# Recognizing eIF5A with a Nanobody: A Case Study in Interface Chemistry

The target is eukaryotic translation initiation factor 5A (eIF5A), and the binder is a nanobody. Residues are numbered sequentially along each chain shown.

Target sequence: MTDSEEHHFESKADAGASKTYPQQAGTVRKNGYIVIKGRPCKVVEVSTSKTGKHGHAKCHFVGIDIFTGKKYDDIVPSSHNCDVPHVNRTDYQLIDISEDGFVSLLTENGNTKDDLRLPTDDSLLTQIKDGFAEGKDLVVSVMSAMGEEQICALKDIGPK

Starting nanobody sequence: QVQLVESGGGLVQAGDSLRVSCAGSGFGFKYLNMGWFRQAPGKEREFVASIDDDGSTKYADSVRGRFTISRDNAESMMYLQMNSLKPEDTAVYYCAASFDDEMFKSGGFWLVYWGQGTQVTVSS

Here is the predicted structure of the unmutated complex.
């Protein structure tokens, strides 16, 4: 069924957690989050301008993609909704590193999460690899938004 | 994307002053939250000082009153002025930056960029 909007078919978004929520553009502040061009961005600048003598205010957002670091811009009327991503950070215990650079993480429920690669940042990569090789109990932080995930930090627990 | 290069390290005597610099390249330097970390031989890397994108500063207790962090967004530079240096200040000094405004809070940072470090040696 490909025409779900026209056949009283419940939106499939209602069957699971929404990736974003609407927020009026005029209420989005610096250091908040906004979706720009389909990307989850951290807002680093907000400016407001009017179009014409009696025009409505518009917000100009400068955002940084939280996964890639790329800069994006958008202009949205202040009274319109924009999409705000749900941004989550989850800590996991590191239990294994595979030869191809994937990690095995222990979830709070006791399950294994093994679909993430080591981070590409050389400093973080080296700290994780060295700590694991030394037998340290490592906890990593994973940033997630809009179906995308990345190891973003190492919590130093130290040797036991 | 963002690249950081430290400079200005060297060998000095106890009581001397030294300024280390961090040059940023790429875009968005003015949006970065930045700081200095140091690592002495055989020790873990430790926080020294930070300056966020609005200029607010923080210092480790061991350096408060002796070190001053500053930034020049027009030149894409961050500085650490180190006065009254002690042998205990001997370390490799690293600059670090992130667009994350919680960079210096426990467990709350992402996309941290690191420099390669500059050696500071303080002889007694």
């Amino acid at each position: 069924m490909t025409d779900s909007e026209e056949h009283h078919f419940e939106s499939k978004a209602d069957a699971g957690a929404s990736k974003t929520y609407p927020q009026q553009a005029g209420t989005v502040r610096k250091n908040g989050y906004i979706v720009i061009k389909g990307r989850p961005c951290k807002v680093v600048e907000v400016s407001t301008s009017k179009t014409g003598k009696h025009g409505h205010a518009k917000c100009h957002f400068v955002g940084i993609d939280i996964f890639t670091g790329k800069k994006y811009d958008d202009i949205v009327p202040s009274s319109h909704n924009c999409d705000v991503p749900h941004v989550n950070r989850t800590d996991y215990q590191l239990i294994d590193i595979s030869e191809d650079g994937f990690v095995s993480l222990l979830t709070e429920n006791g399950n294994t999460k093994d679909d993430l690669r080591l981070p590409t940042d050389d400093s973080l990569l080296t700290q994780i690899k060295d700590g694991f090789a030394e037998g340290k109990d490592l906890v990593v932080s994973v940033m997630s938004a809009m179906g995308e995930e990345q190891i973003c930090a190492l919590k130093d627990i130290g040797p036991k | 994307q963002v690249q950081l290069v430290e400079s200005g390290g060297g060998l000095v005597q106890a009581g001397d002053s030294l300024r280390v610099s961090c040059a940023g390249s790429g875009f968005g330097f003015k949006y970065l939250n930045m700081g200095w970390f140091r690592q002495a031989p055989g020790k873990e890397r430790e926080f020294v000082a930070s300056i966020d994108d609005d200029g607010s500063t923080k210092y480790a207790d061991s350096v408060r009153g002796r070190f001053t962090i500053s930034r020049d967004n027009a030149e894409s530079m961050m500085y650490l002025q180190m006065n009254s240096l002690k042998p205990e200040d001997t370390a490799v000094y690293y600059c670090a930056a992130s667009f994350d405004d919680e960079m210096f809070k426990s467990g709350g940072f992402w996309l941290v960029y690191w420099g390669q470090g500059t050696q500071v040696t303080v002889s007694s």

The structures and the effects described here are all computed by a structure prediction model, not measured, and may not reflect real binding.

## 1. L32Y/E102D/L111R

The first step combined L32Y in CDR1 with E102D and L111R in CDR3 of the nanobody. The modelled interaction became far weaker, and the starting design remained the incumbent. Before the change, Leu32 and Glu102 had no steady target contact, while Leu111 only grazed a stretch from target Asp65 to Gly69. Afterwards the model could not place the complex with confidence, so there were no reliable new contacts to explain the loss. Nor could it be assigned to any one of the three substitutions.

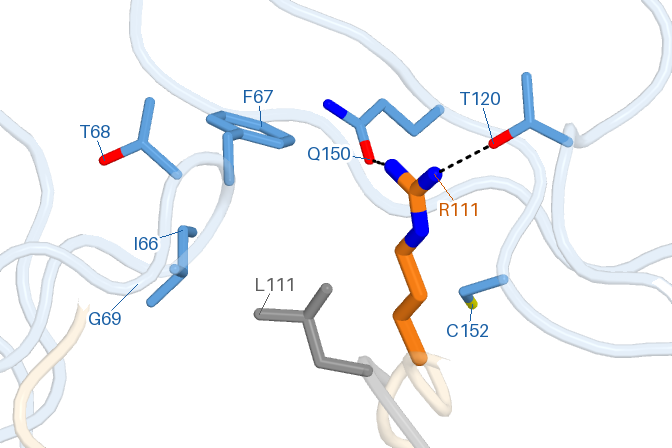
Close-up of L111R near target residues Ile66, Phe67, Gln150 and Cys152, with the old side chain in gray, the new one in orange and the target's residues in blue. Here and below, any dashes link polar atoms that lie close in one sampled model; some don't hold up in repeat predictions, and the text doesn't count them.

## 2. G28D/F99Y/M103A

This step joined G28D in CDR1 to F99Y and M103A in CDR3. The calculation favored the trio, which became the incumbent. Gly28 had touched nothing, whereas Asp28 lay against target Lys71 and formed a salt bridge with it, a natural match of opposite charges. Tyr99 kept Phe99's packing against target Ile64, and position 103 stayed free of contact. The pose shifted, and the neighboring Phe27 gave up its own packing on Lys71. The new salt bridge probably helped, but the gain belongs to the three changes together.

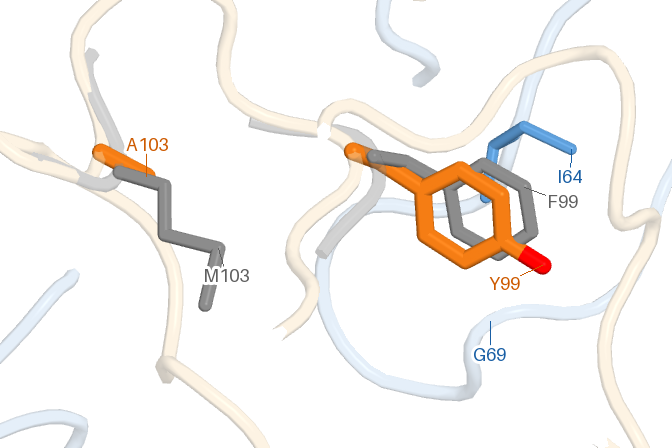
Close-up of F99Y and M103A, with target residues Ile64 and Gly69.

## 3. D28Q/Y31I/L111Y

Here D28Q and Y31I altered CDR1, while L111Y altered CDR3. The predicted effect was strongly negative, and the incumbent stood. Asp28 had been paired with target Lys71. Tyr31 had packed against target Val44 and Val62 and hydrogen-bonded to Glu45, and Leu111 had skimmed Cys152. Glutamine lacks aspartate's charge, and isoleucine can neither hydrogen-bond through its side chain nor offer an aromatic ring, so both swaps may have hurt. With no trustworthy pose for the variant, that remains a guess.

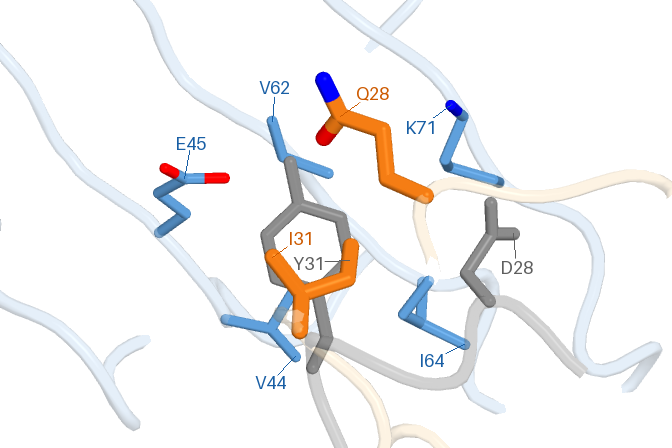
Close-up of Y31I and D28Q, with target residues Val44, Glu45, Val62, Ile64 and Lys71.

## 4. L32Y

L32Y, in CDR1, was now made alone. It was predicted to boost binding, and the variant became the incumbent. Leu32 had made no steady contact, but Tyr32 packed against target Ile64, perhaps because its larger aromatic side chain could cover that hydrophobic residue. The pose also shifted. Tyr99 now packed on target Lys42 and hydrogen-bonded to the backbone of Ile66, and Asp100 added a salt bridge with Arg89 to the one it had with Lys42. In exchange, Asp101 lost its hydrogen bond to Asn31.

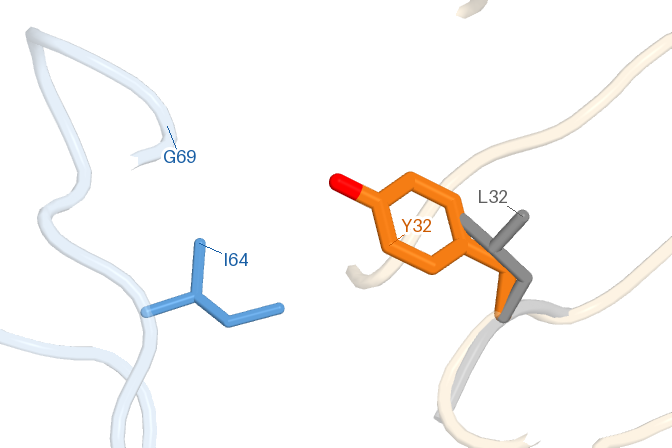
Close-up of L32Y, with target residues Ile64 and Gly69.

## 5. Y99G/D101S/Y113G

All three substitutions of this step, Y99G, D101S and Y113G, fell in CDR3. The modelled interface deteriorated badly, leaving the incumbent in place. Tyr99 had packed on target Lys42, Ile64 and Ile66, Asp101 had bridged to Lys42 and packed on Asn31, and Tyr113 had rested on Asp121. In the variant the nanobody sat differently: the backbone of Gly99 hydrogen-bonded to Ser49 and Lys58, Ser101 met Lys50 and Thr51, and Gly113 touched nothing. Removing two aromatic side chains and one charge plausibly left too little to hold the original pose, though the individual shares are unknown.

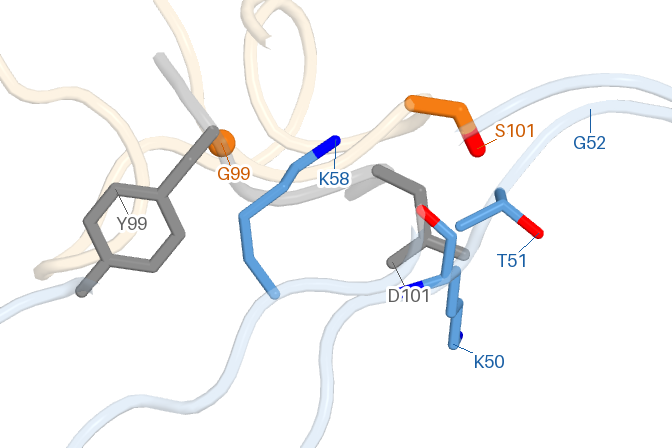
Close-up of Y99G and D101S, with the old binder laid onto the new pose and target residues Lys50, Thr51, Gly52 and Lys58 drawn.

## 6. Y31H/D101H/W110E

This step put histidine at positions 31 and 101 and glutamate at 110. The calculation disfavored the result by a wide margin, and the incumbent was kept. His31 retained the hydrogen bond to target Glu45 and the packing on Val44, but not Tyr31's contacts with Val62 and Lys71. His101 replaced a salt bridge to Lys42 with a hydrogen bond. Trp110 had covered Arg89, Ser141, Met143, Cys152 and Ala153, whereas Glu110 kept only Arg89, now through a salt bridge. One new charge pair probably could not repay the lost packing, although three changes were made at once.

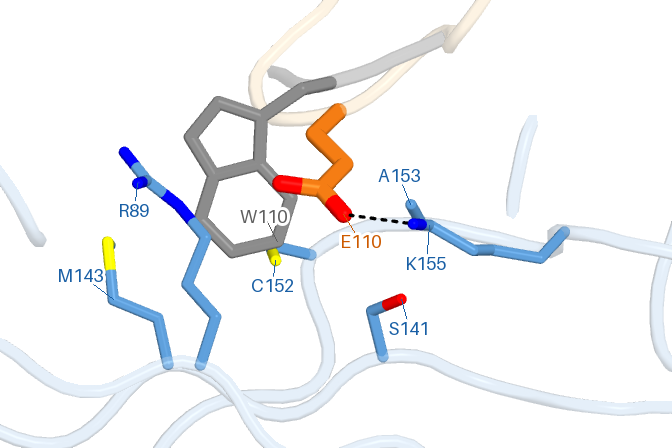
Close-up of W110E, with target residues Arg89, Ser141, Met143, Cys152, Ala153 and Lys155.

## 7. Y31E/W110E/L111Y

Y31E in CDR1 was combined with W110E and L111Y in CDR3. Predicted binding was greatly diminished, so the incumbent did not change. Tyr31 had hydrogen-bonded to target Glu45, and a glutamate there would bring two negative charges together, a likely source of repulsion. Trp110's broad packing was also at stake, as were Leu111's contacts with Met143 and Cys152. The model offered no dependable pose, so the damage cannot be divided among the three.

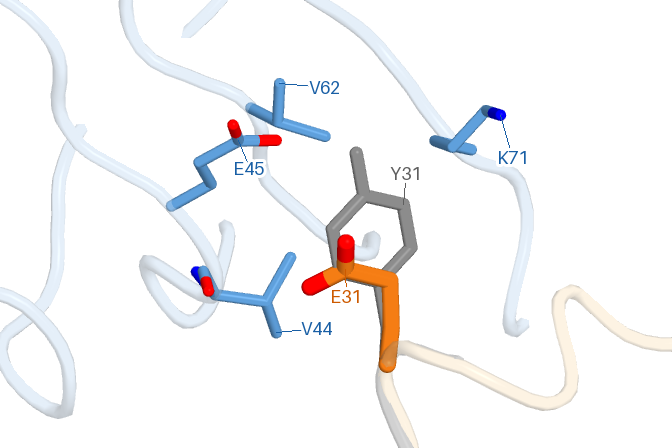
Close-up of Y31E, with the variant laid onto the earlier design's pose and target residues Val44, Glu45, Val62 and Lys71 drawn.

## 8. E102D

E102D shortened one acidic side chain in CDR3. The predicted effect was essentially nil, and the incumbent was retained. Glu102 had formed a salt bridge with target Arg89, while Asp102, with the same charge on a shorter side chain, made no steady contact. That bridge therefore seems to have contributed little to the modelled interaction.

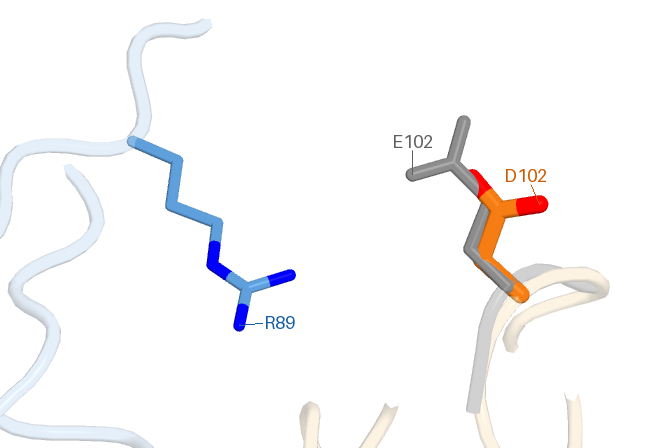
Close-up of E102D, with target residue Arg89.

## 9. Y99F

Y99F removed a single hydroxyl group from CDR3. The modelled interaction stayed about as strong as before, and the incumbent was not replaced. Phe99 still packed on target Lys42, Ile64 and Ile66 but lost the hydrogen bond to the backbone of Ile66. Elsewhere, Phe37 gained contact with Pro159 and Trp110 lost contact with Ala153. The aromatic packing appears to matter more here than the hydroxyl.

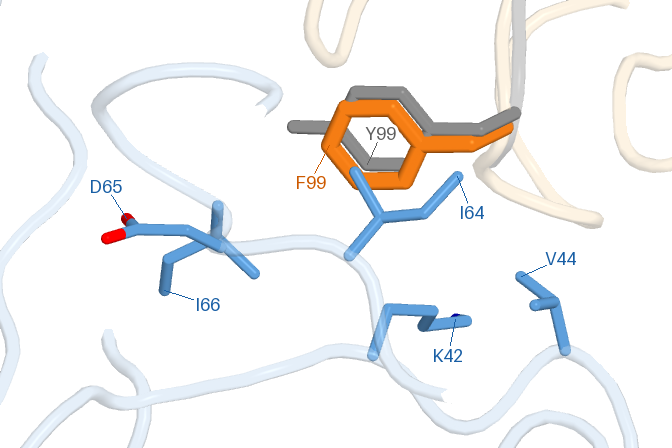
Close-up of Y99F, with target residues Lys42, Val44, Ile64, Asp65 and Ile66.

## 10. D100I

D100I replaced an acidic CDR3 residue with a hydrophobic one. It was predicted to diminish binding severely, and the incumbent held. Asp100 had formed salt bridges with target Lys42 and Arg89, while Ile100 merely brushed both. Tyr99 gained a hydrogen bond to the backbone of Asp65 and packing on Gly69 but let go of Lys42. The likely reason for the loss is that isoleucine cannot answer two positive charges.

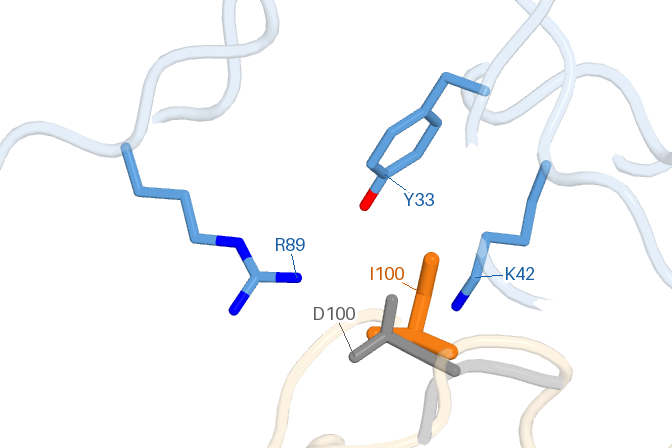
Close-up of D100I, with target residues Tyr33, Lys42 and Arg89.

## 11. D28G/E102D/K105S

D28G returned CDR1 position 28 to glycine, alongside E102D and K105S in CDR3. The modelled interface collapsed, and the incumbent survived. Asp28 had bridged to target Lys71 and Glu102 to Arg89, while Lys105 had no steady contact. Because E102D alone had changed little, the loss of Asp28's charge is a reasonable suspect. Without a confident pose, however, K105S or a combined effect cannot be excluded.

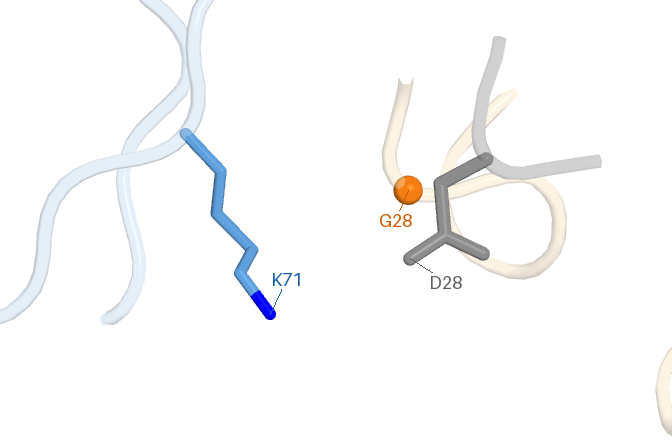
Close-up of D28G, with target residue Lys71.

## 12. S106D/F109N/L111R

Three CDR3 substitutions, S106D, F109N and L111R, were made together. The modelled interaction got stronger, and the variant became the incumbent. Position 106 touched nothing before or after, and position 109 made only slight contacts in both forms. Arg111 gave up Leu111's packing on target Met143 but kept Cys152, and its side chain hydrogen-bonded to Gln150 and to the backbone of Ile66 and Phe67. Arginine's long, polar side chain may suit these partners. L111R had also been part of the losing first step, so its benefit may depend on its surroundings.

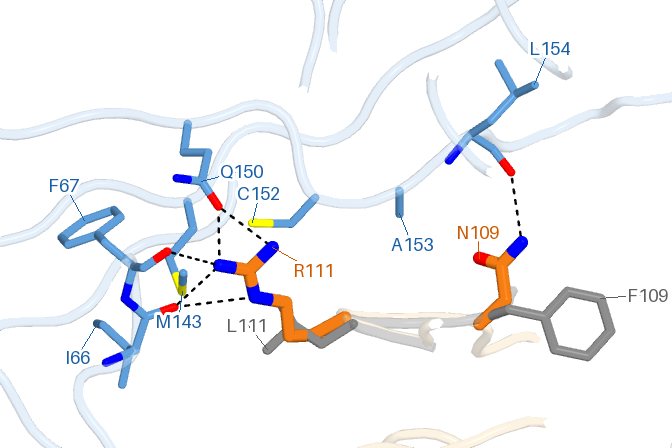
Close-up of L111R and F109N, with target residues Ile66, Phe67, Met143, Gln150, Cys152, Ala153 and Leu154.

## 13. W110K

W110K exchanged CDR3's large aromatic residue for a charged, flexible one. The calculation disfavored it heavily, and the incumbent remained. Trp110 had packed on target Arg89, Ser141, Val142, Met143 and Cys152, but Lys110 kept only Arg89, a residue of like charge. Arg111 also lost its hydrogen bonds to the backbone of Phe67 and Cys152. Lysine probably could not replace the tryptophan's wide hydrophobic surface.

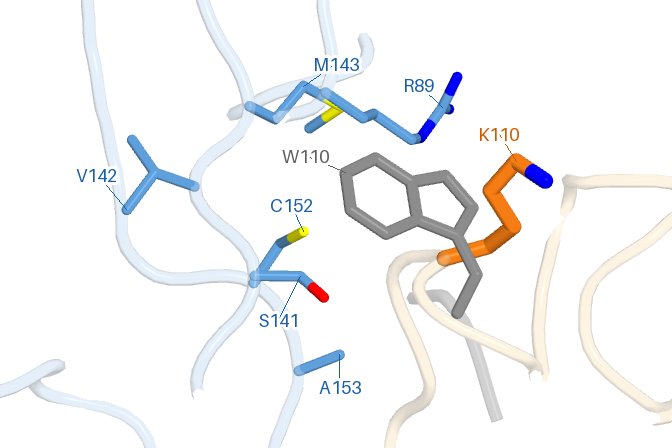
Close-up of W110K, with target residues Arg89, Ser141, Val142, Met143, Cys152 and Ala153.

## 14. V112S

V112S placed a small polar residue near the end of CDR3. The predicted effect was sharply negative, and the incumbent carried on. Val112 had scarcely touched target Cys152, while the backbone of Ser112 hydrogen-bonded to Asp121. The pose shifted: Asp100 lost its salt bridge with Lys42 and Asp101 its packing on Asn31, though Asp54 gained a salt bridge with Lys30. These contacts do not show why so small a change had so large an effect.

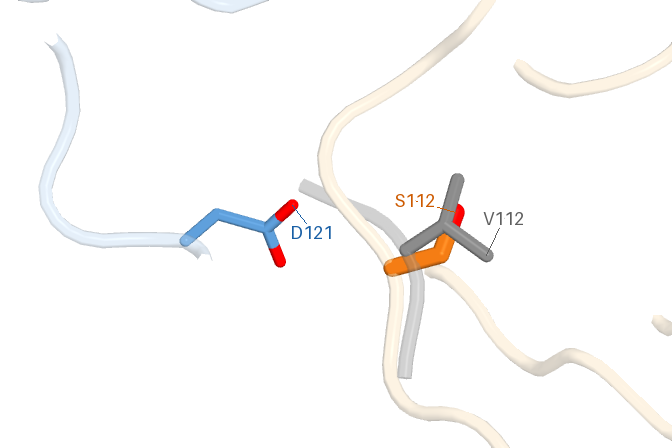
Close-up of V112S, with the old binder laid onto the new pose and target residue Asp121 drawn.

## 15. Y31W

Y31W swapped one aromatic residue for another in CDR1. Predicted binding fell steeply, and the incumbent was unchanged. Trp31 preserved the packing on target Val44, Glu45, Val62 and Lys71 but lost the hydrogen bond to Glu45, while Asp101 gained one to Asn31. Tyrosine's combination of ring and hydroxyl seems to suit this site better than a bulkier ring alone.

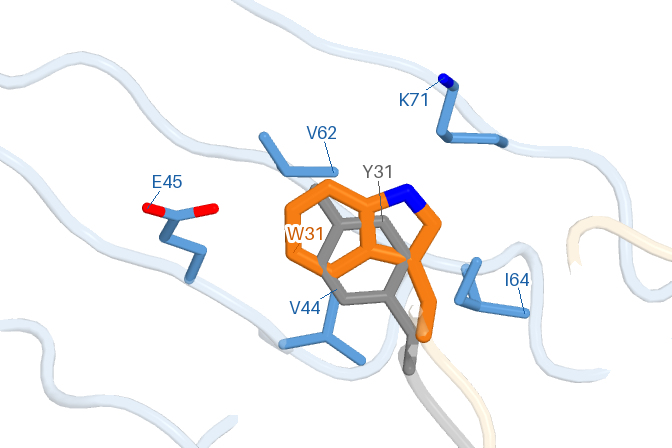
Close-up of Y31W, with target residues Val44, Glu45, Val62, Ile64 and Lys71.

## The overall best design

The best design was the one from step 12, carrying G28D/L32Y/F99Y/M103A/S106D/F109N/L111R. Its predicted interaction was far stronger than that of the starting design.

Final nanobody sequence: QVQLVESGGGLVQAGDSLRVSCAGSGFDFKYYNMGWFRQAPGKEREFVASIDDDGSTKYADSVRGRFTISRDNAESMMYLQMNSLKPEDTAVYYCAASYDDEAFKDGGNWRVYWGQGTQVTVSS

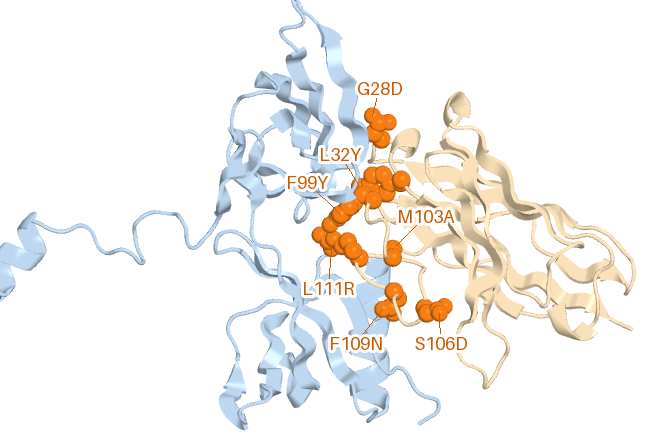
The whole final complex, with the target in pale blue, the binder in pale orange and the side chains that differ from the start as orange spheres.

## What this target wants from a binder

The predictions favor a nanobody that sets acids against the target's basic residues and aromatic side chains against its hydrophobic patches. Asp100 is the clearest acid to keep, facing Lys42. Asp28 opposite Lys71 and Asp101 opposite Lys42 look useful, but their replacements were tested only in combinations. Asp53 bridges to Lys30 and was never varied.

Among the aromatics, position 110 calls for tryptophan, since lysine alone was very costly. Position 31 favors tyrosine, which both packs and hydrogen-bonds to Glu45. Position 32 gains from tyrosine against Ile64, and position 99 accepts tyrosine or phenylalanine. Arginine at 111 offers polar contacts around Ile66, Phe67 and Gln150, although its benefit was never isolated.

The predictions advise against removing the charge at 100, giving up the broad packing at 110, or replacing Val112 with serine, even though valine makes little contact. Contact counts alone can mislead: losing Glu102's salt bridge to Arg89 changed almost nothing.